Reshaping a nanobody against archaeal VapC

A tyrosine on one of the target's helices lay within reach of all three of the nanobody's binding loops. Around it were acidic, basic and hydrophobic side chains, mostly on helices, with a short strand to one side. The target was VapC, a tRNA(fMet)-specific endonuclease from Archaea, and the binder a 126-residue nanobody. All structures and outcomes here were computed, and no measured affinity backs them.

Target sequence: MIRMVEVLVDTSFIIAMANIPIKGMDRLEVKLGRVEFLIPDVVVKELERIAIDAGVKRAREARAALQLIYDARFRSKARMIDITKVSDTEGKSAKEGKVGSKVDDLIVGYAESAGCYVATLDREMIRRLRGRCAGIITLQDDTLTIA

Starting nanobody: EVQLVESGGGLVQAGDSLRLSCTASGRTLRTDFVAWFRQAPGKEREFVSVINAVADIIDYADSVRGRFSISADSAKNTVYLQMNSLKPEDTAVYYCAVGKLRDPSLVGIPEEYAHWGQGTQVTVSS

The predicted pose of the binder on its target:
């Protein structure tokens, strides 16, 4: 039986996927099952803002991420989702969601509610997610690892 | 808030060329899926072409592939449809549409597009 494992990505991770030749997917899937990447709409919006408004290098990196998100080969193992509608009943989908990074707060809230994996390079996000989601995927150099 | 204005339609003869323009205000087109659809009298709206400039996506309906060419000028917030070797069956109202599609395999589906222009008439006489 092939199990599907949902992995929510943040902006840092999708930018890395698009700009670095990532290694270790096969080993990760042996360990976890077939990976499906979940790309939050809010991450796509953030990439769009960066692609338009940031400096040359950062804008180029964001454009590469957008190209990856719409690439047919990548889309066979990825889909976009709306993470703003997961839980309105408590109004807690992360803390307040208004301090610092609203996108980060939404990701933490969704991952906690859904019990999915999260892929991120951000050490703060790793700390926030510890014990609150199925697990955390990150990069060590160019190789996927479980944090 | 989002306004799309098509222009460049007209009456031409078979074999002629036309260039349609779609200019947006209130929203940059650069990161959107921008599509051309057309509707002939008594027919349903049909997909013609699509572009997403940032993602390097361009596609065409089979009926126009090789004759039509879509492009974008981000500085002018405008998308163009160059229509060459026009045929009488290309006669239609041409619409520009803009959307944030989650699934690029659905680019030909009108319901995936949130904003539409008023349309511009293209008439190709034989």
């Amino acid at each position: 039986m092939i199990r599907m494992v949902e992995v929510l990505v943040d902006t840092s991770f999708i930018i890395a996927m698009a700009n670095i030749p990532i290694k270790g997917m096969d080993r990760l899937e042996v360990k976890l099952g077939r990976v499906e990447f979940l790309i939050p709409d809010v991450v796509v919006k953030e990439l769009e803002r960066i692609a338009i408004d940031a400096g040359v290098k950062r804008a180029r990196e964001a454009r590469a991420a957008l190209q990856l998100i719409y690439d047919a080969r990548f889309r066979s193992k990825a889909r976009m989702i709306d993470i703003t509608k997961v839980s309105d009943t408590e109004g807690k989908s992360a803390k307040e969601g208004k301090v610092g990074s609203k996108v980060d707060d939404l990701i933490v809230g969704y991952a906690e509610s859904a019990g999915c994996y999260v892929a991120t390079l951000d050490r703060e996000m790793i700390r926030r997610l510890r014990g609150r989601c199925a697990g955390i995927i990150t990069l060590q150099d160019d190789t996927l690892t479980i944090a | 808030e989002v306004q799309l204005v098509e222009s460049g339609g007209g009456l031409v003869q078979a074999g002629d060329s036309l260039r349609l323009s779609c200019t947006a205000s209130g929203r940059t087109l650069r990161t959107d899926f921008v599509a051309w659809f057309r509707q002939a009298p008594g027919k349903e709206r049909e997909f013609v072409s699509v572009i997403n400039a940032v993602a390097d996506i361009i596609d065409y309906a089979d009926s126009v592939r090789g004759r039509f060419s879509i492009s974008a000028d981000s500085a002018k917030n405008t998308v163009y449809l160059q229509m060459n070797s026009l045929k009488p069956e290309d006669t239609a109202v041409y619409y520009c549409a803009v959307g944030k599609l989650r699934d690029p395999s659905l680019v030909g589906i009108p319901e995936e597009y949130a904003h539409w222009g008023q349309g511009t008439q293209v008439t190709v006489s034989s």

Residues are numbered sequentially along each chain, without an antibody numbering scheme. At the start, the binder's Phe33, Ala55, Ile57 and Pro104 surrounded that tyrosine, Tyr70, while its Lys100 and Arg102 paired with the target's Glu48 and Asp41. Each mutant was made from the best design so far and compared with it.

The first mutant, R102Y in CDR3, ranked far worse. Arg102 had formed a salt bridge with the target's Asp41, a backbone hydrogen bond to its Arg75 and a contact with its Met80. With tyrosine, the binder could not be placed reliably. A rigid, neutral ring was probably a poor substitute for a flexible chain ending in a positive charge.

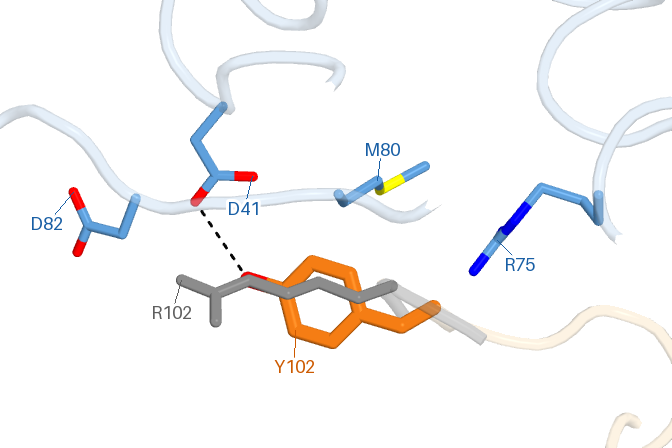
R102Y beside the target's Asp41, Arg75 and Met80, with the old side chain gray, the new one orange and target residues blue. In every panel, a dashed line is a polar contact in that particular model; the description keeps to bonds found in a majority of the models.

Pairing T31N in CDR1 with I57V in CDR2 brought a large predicted loss. Thr31 had rested against the target's Glu48 and Ile52, and Ile57 against its Tyr70. Both changes removed some nonpolar surface, but no dependable complex emerged to show which mattered.

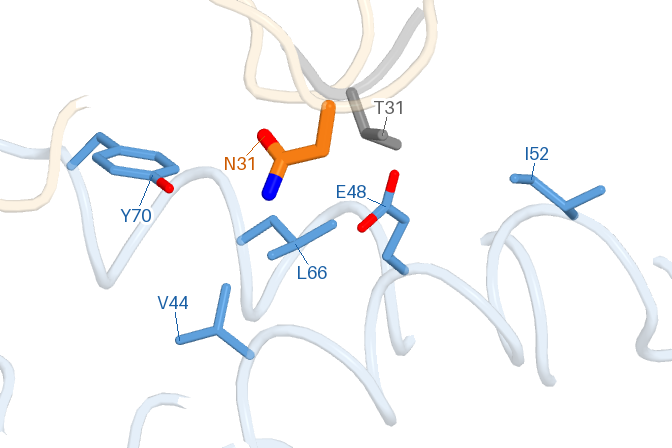
T31N with the target's Glu48, Ile52 and Leu66.

R30Y, in CDR1, ranked far better and became the best design so far. Arg30 had touched the target's Ile52 while lying close to its Arg63, another positive charge. Tyrosine kept the Ile52 contact, so the likely benefit was relief from repulsion in this particular pose.

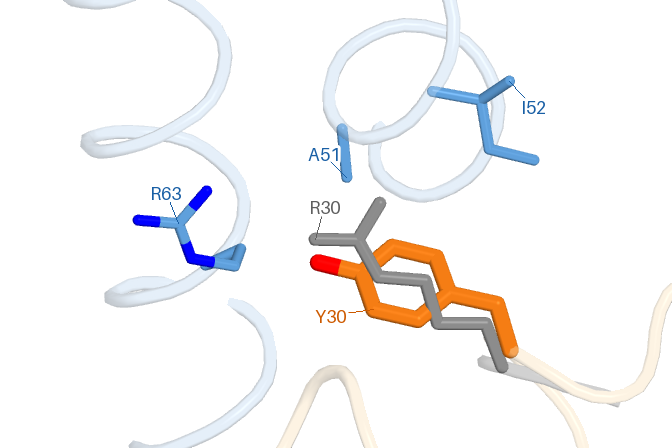
R30Y near the target's Ala51, Ile52 and Arg63.

P104L, in CDR3, gave a predicted gain and was also kept. Like proline, leucine lay against the target's Tyr70, but it added a hydrogen bond between the two backbones. The whole binder shifted: its Val54 left the target's Arg63 and Leu66 for Glu48 and Ile52, its Thr31 lost Ile52, and its Asp56 gained a backbone hydrogen bond to Gln67. Removing proline's constraint may have let the loop settle differently, so the gain need not have come from leucine's side chain.

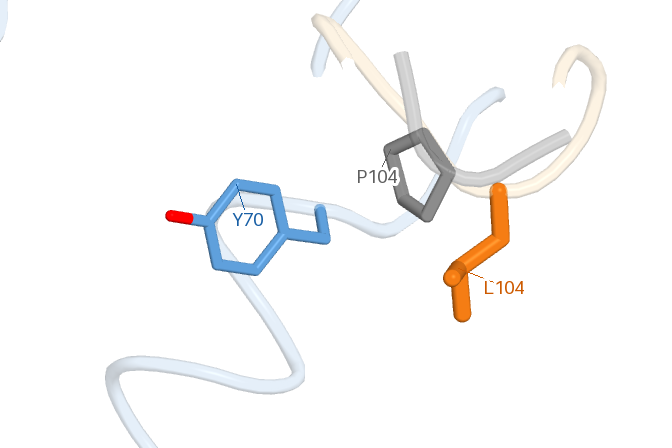
P104L at the target's Tyr70, with the old binder laid onto the new pose.

A mutant carrying I57P in CDR2 and S105T in CDR3 ranked far worse, with no clear binding mode. Ile57 had leaned on the target's Gln67 and Tyr70, whereas Ser105 only grazed its Ala72. That made the proline, which restricts the backbone, the likelier cause, though neither change was tested alone.

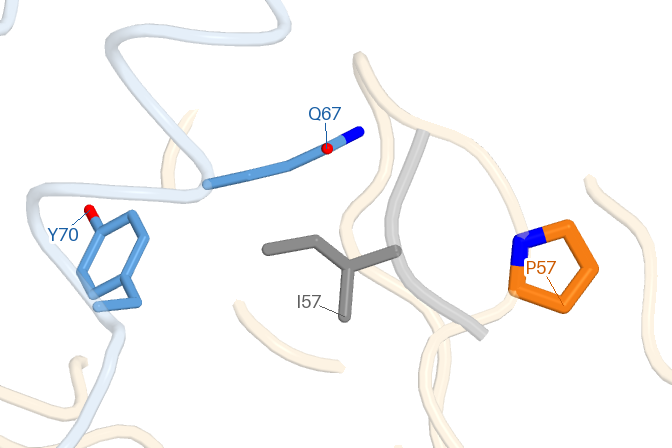
I57P near the target's Gln67 and Tyr70, with the mutant laid onto the earlier design's pose.

Y30L in CDR1 and D56W in CDR2 together left the ranking about level and were not kept. Leu30 failed to hold the tyrosine's contact with the target's Ile52. At position 56, a backbone hydrogen bond to the target's Gln67 gave way to tryptophan lying against its Arg63. Either the effects cancelled or these contacts counted for little.

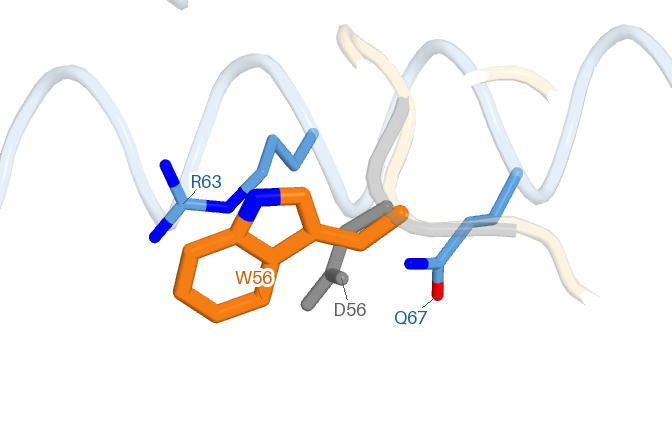
D56W beside the target's Arg63 and Gln67.

Next came Y30R with N52Y in CDR2, a predicted gain that made this the best design so far. The binder's Asn52 had hardly reached the target's Tyr70, but the longer tyrosine packed against it and hydrogen-bonded to Glu48, a plausible source of the improvement. The restored Arg30 touched the target's Ile52, now with no sign of the earlier repulsion.

Elsewhere, the binder's Val54 regained the target's Leu66, its Leu101 made a backbone hydrogen bond to Tyr70, and its Arg102 recovered the Asp41 salt bridge, which had lapsed along the way. In exchange, the binder's Asp56 lost its bond to Gln67, and its Asp103 came off Tyr70 and Ala72.

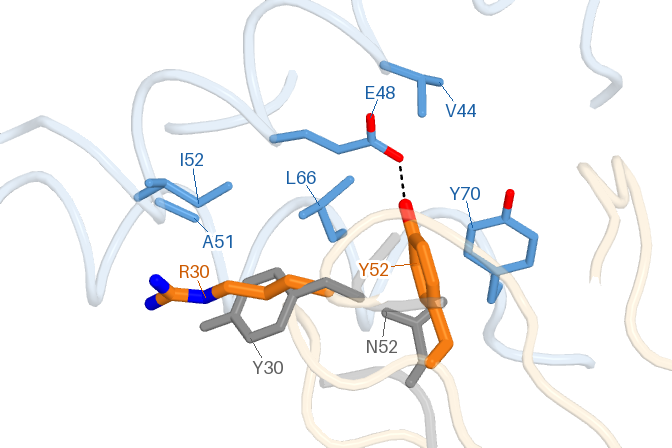
N52Y and Y30R with the target's Glu48, Ile52, Leu66 and Tyr70.

Two CDR3 changes, L101F and L104M, made no real difference to the ranking. Position 101 kept its backbone hydrogen bond to the target's Tyr70, and methionine lay against that residue as leucine had. Neither contact seemed to need leucine in particular, and the leucines stayed.

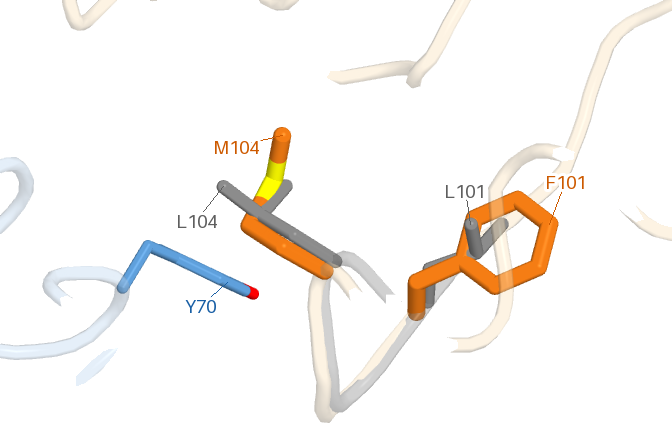
L101F and L104M around the target's Tyr70.

D103E, also in CDR3, ranked about the same and was set aside. Asp103 had formed a salt bridge with the target's Arg75, while the longer glutamate only brushed Arg75 and Tyr70. The bridge apparently contributed little.

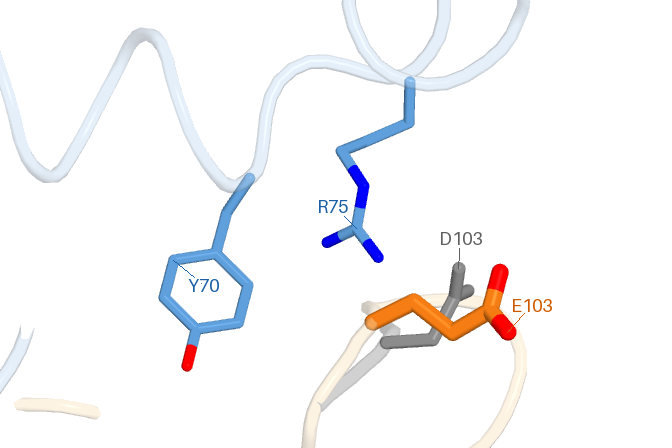
D103E near the target's Tyr70 and Arg75.

A large predicted loss followed A55H in CDR2 combined with L104I in CDR3. Ala55 had nestled against the target's Leu66 with a backbone hydrogen bond to Gln67, and Leu104 had lain on its Tyr70. The mutant found no convincing pose. Histidine may have been too large so close to the helix, though isoleucine's branching near the backbone could also have disturbed CDR3.

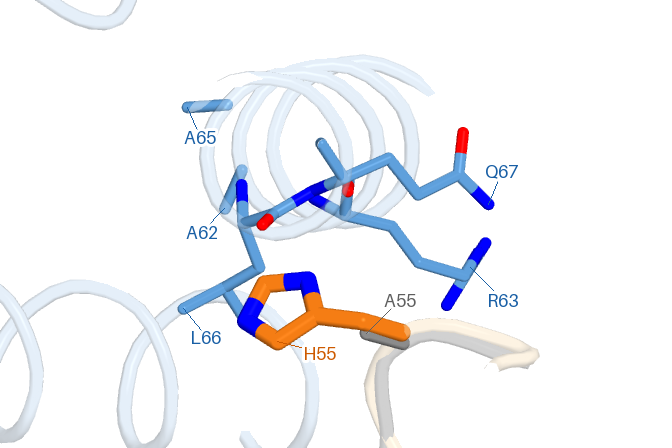
A55H by the target's Arg63, Leu66 and Gln67, with the mutant laid onto the earlier design's pose.

With D103M, the ranking again held steady, and aspartate stayed. Methionine gave up the salt bridge and merely skimmed the target's Tyr70 and Arg75. Since the charge could go altogether, this position looked tolerant.

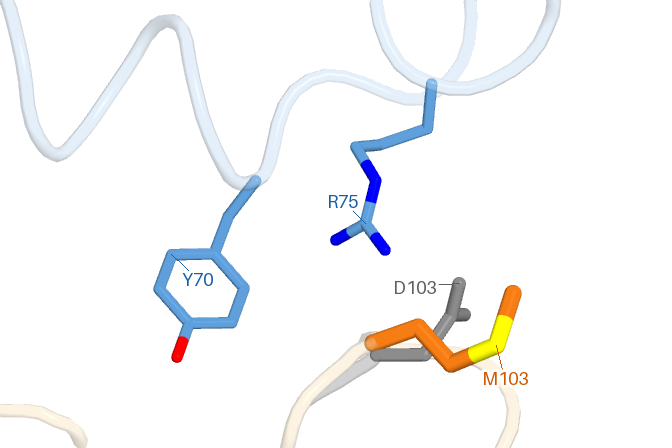
D103M beside the target's Tyr70 and Arg75.

The CDR1 mutant T31Y ranked worse. Tyrosine touched the target's Glu48 as threonine had, but other contacts moved. The binder's Val54 lost the target's Leu66, and its Ile57 and Leu101 both lost their hold on Tyr70, while its Asp103 gained packing on Tyr70, Ala72 and Arg75. The larger ring may have nudged the binder out of a better fit.

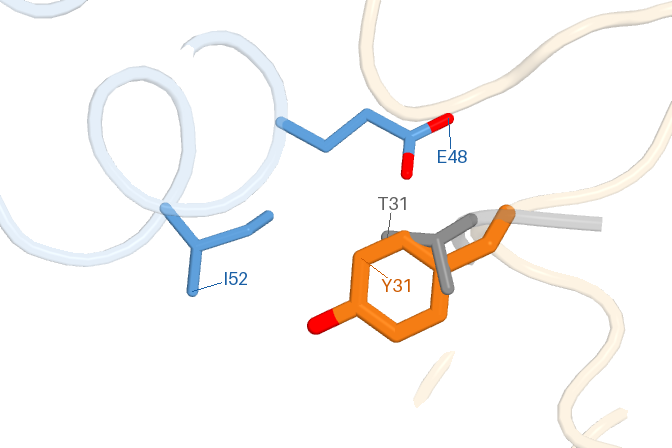
T31Y with the target's Glu48 and Ile52.

Y52N together with R102L produced a predicted loss. Asn52 made no lasting contact where tyrosine had joined the target's Glu48 and Tyr70. Leu102 kept the backbone hydrogen bond to the target's Arg75 but lost the Asp41 salt bridge and the packing on Met80 and Ile81. The binder's Val54 and Leu101 also let go of the target, at Leu66 and Tyr70 respectively, while its Asp56 regained Gln67 and its Asp103 traded a salt bridge for packing. Either change could have been responsible.

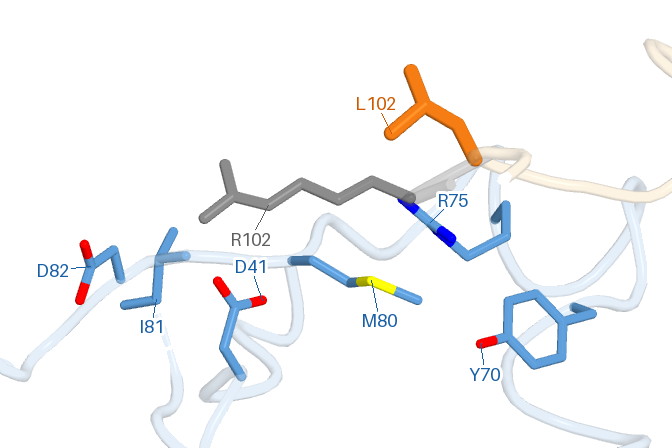
R102L among the target's Asp41, Arg75, Met80 and Ile81.

The combination of D103E and L104P ranked about even and was not carried forward. This time glutamate kept the salt bridge with the target's Arg75. Proline touched both Tyr70 and Arg75, and the binder's Arg102 slipped off the target's Ile81. Leucine's earlier advantage over proline therefore seemed to depend on the surrounding residues.

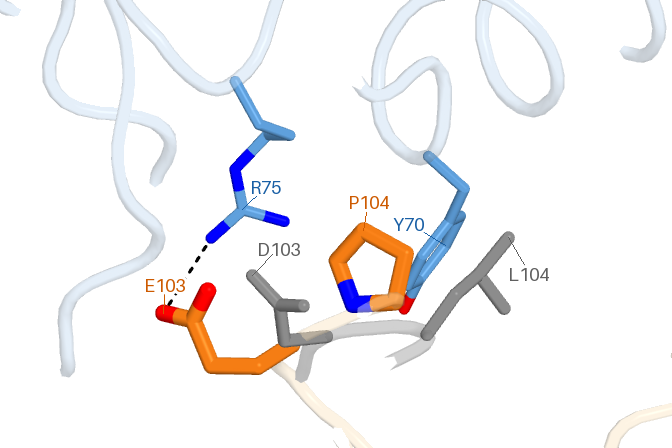
L104P and D103E at the target's Tyr70 and Arg75.

R102I ranked worse. Isoleucine preserved the backbone hydrogen bond to the target's Arg75 and the contact with Met80, but lost Asp41 and Ile81. This single change suggested that hydrophobic packing could not replace arginine's charge and reach, in line with the tyrosine and leucine mutants.

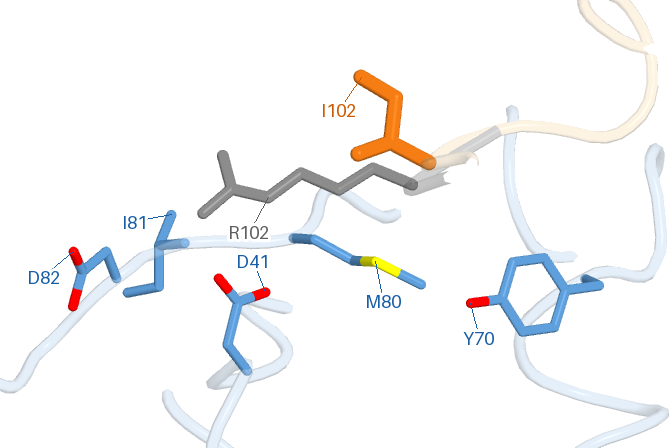
R102I near the target's Asp41, Met80 and Ile81.

For A55N, the predicted loss was large. Asparagine touched the target's Arg63, abandoning alanine's contact with Leu66 and its backbone hydrogen bond to Gln67. The binder's neighboring Val54 also came away from the target's Glu48 and Ile52. As with histidine, a bigger, polar side chain probably kept CDR2 from sitting close to the helix.

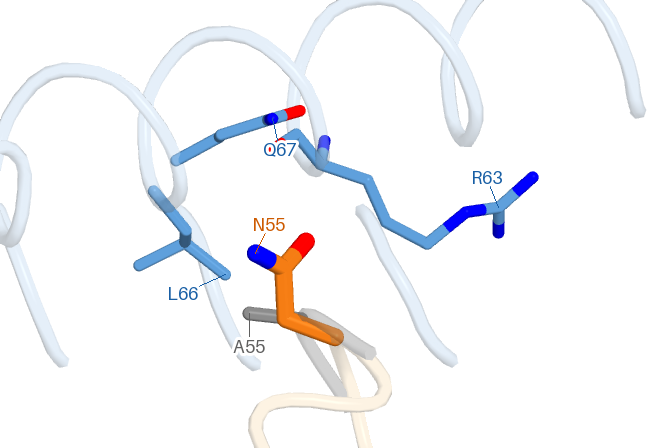
A55N with the target's Arg63, Leu66 and Gln67.

Y52P ranked far worse and left the binder's placement uncertain. Proline could supply neither tyrosine's hydrogen bond to the target's Glu48 nor its long reach to Tyr70. It may also have distorted CDR2, since asparagine, which made little contact here, had still allowed a complex.

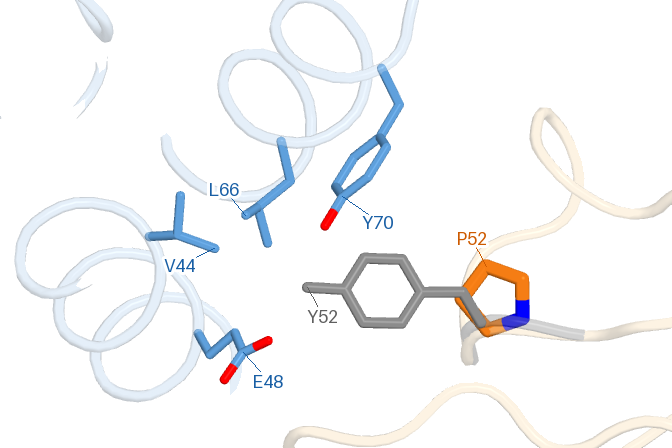
Y52P near the target's Glu48 and Tyr70, with the mutant laid onto the earlier design's pose.

D56G left the ranking essentially unchanged and was not adopted. Asp56 had by now formed a salt bridge with the target's Arg63, and glycine made no consistent contact. Like the bridge at position 103, this one appeared dispensable.

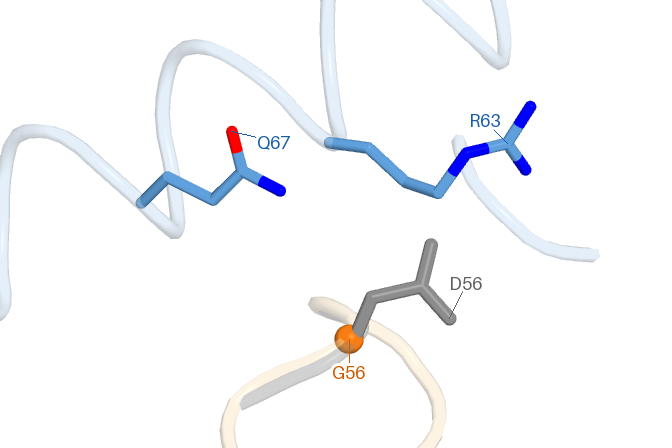
D56G beside the target's Arg63 and Gln67.

The best design overall was the one produced by Y30R with N52Y. Because position 30 had returned to arginine, it differed from the start only by N52Y and P104L. It ranked far better than the starting nanobody, and its interface was predicted with confidence.

Final nanobody: EVQLVESGGGLVQAGDSLRLSCTASGRTLRTDFVAWFRQAPGKEREFVSVIYAVADIIDYADSVRGRFSISADSAKNTVYLQMNSLKPEDTAVYYCAVGKLRDLSLVGIPEEYAHWGQGTQVTVSS

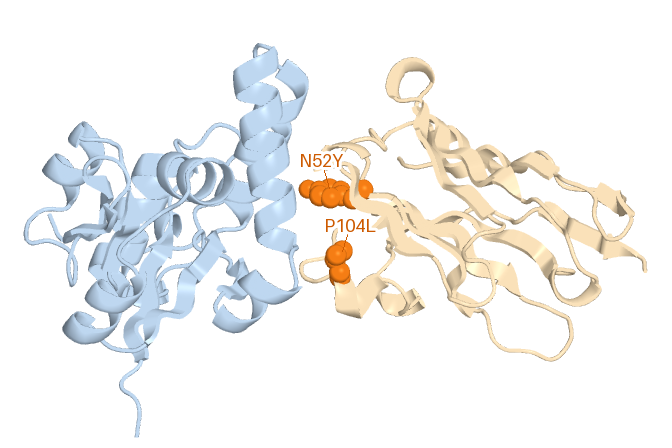
The final complex, with the target pale blue, the binder pale orange and the side chains that differ from the start as orange spheres.

The predictions favored a binder that enclosed the target's Tyr70, here with Phe33, Tyr52, Ile57, Leu104 and the backbone hydrogen bond from Leu101. At binder position 52 they favored tyrosine, long enough to touch Tyr70 and able to hydrogen-bond to Glu48. At 102 they favored arginine, which paired with the target's Asp41 while lying along Met80 and Ile81. Position 55 did best as a small alanine against the target's Leu66 and Gln67, with the binder's Val54 covering Glu48, Ile52 and Leu66, and its compact Thr31 beside Glu48.

There was more freedom at binder positions 56 and 103, whose salt bridges could go with little predicted cost, and 101 and 104 accepted some other nonpolar residues. The things to avoid were larger side chains at 31 and 55, uncharged replacements at 102, proline at 52 and possibly 57, and a positive charge at 30 whenever the pose brought it near the target's Arg63.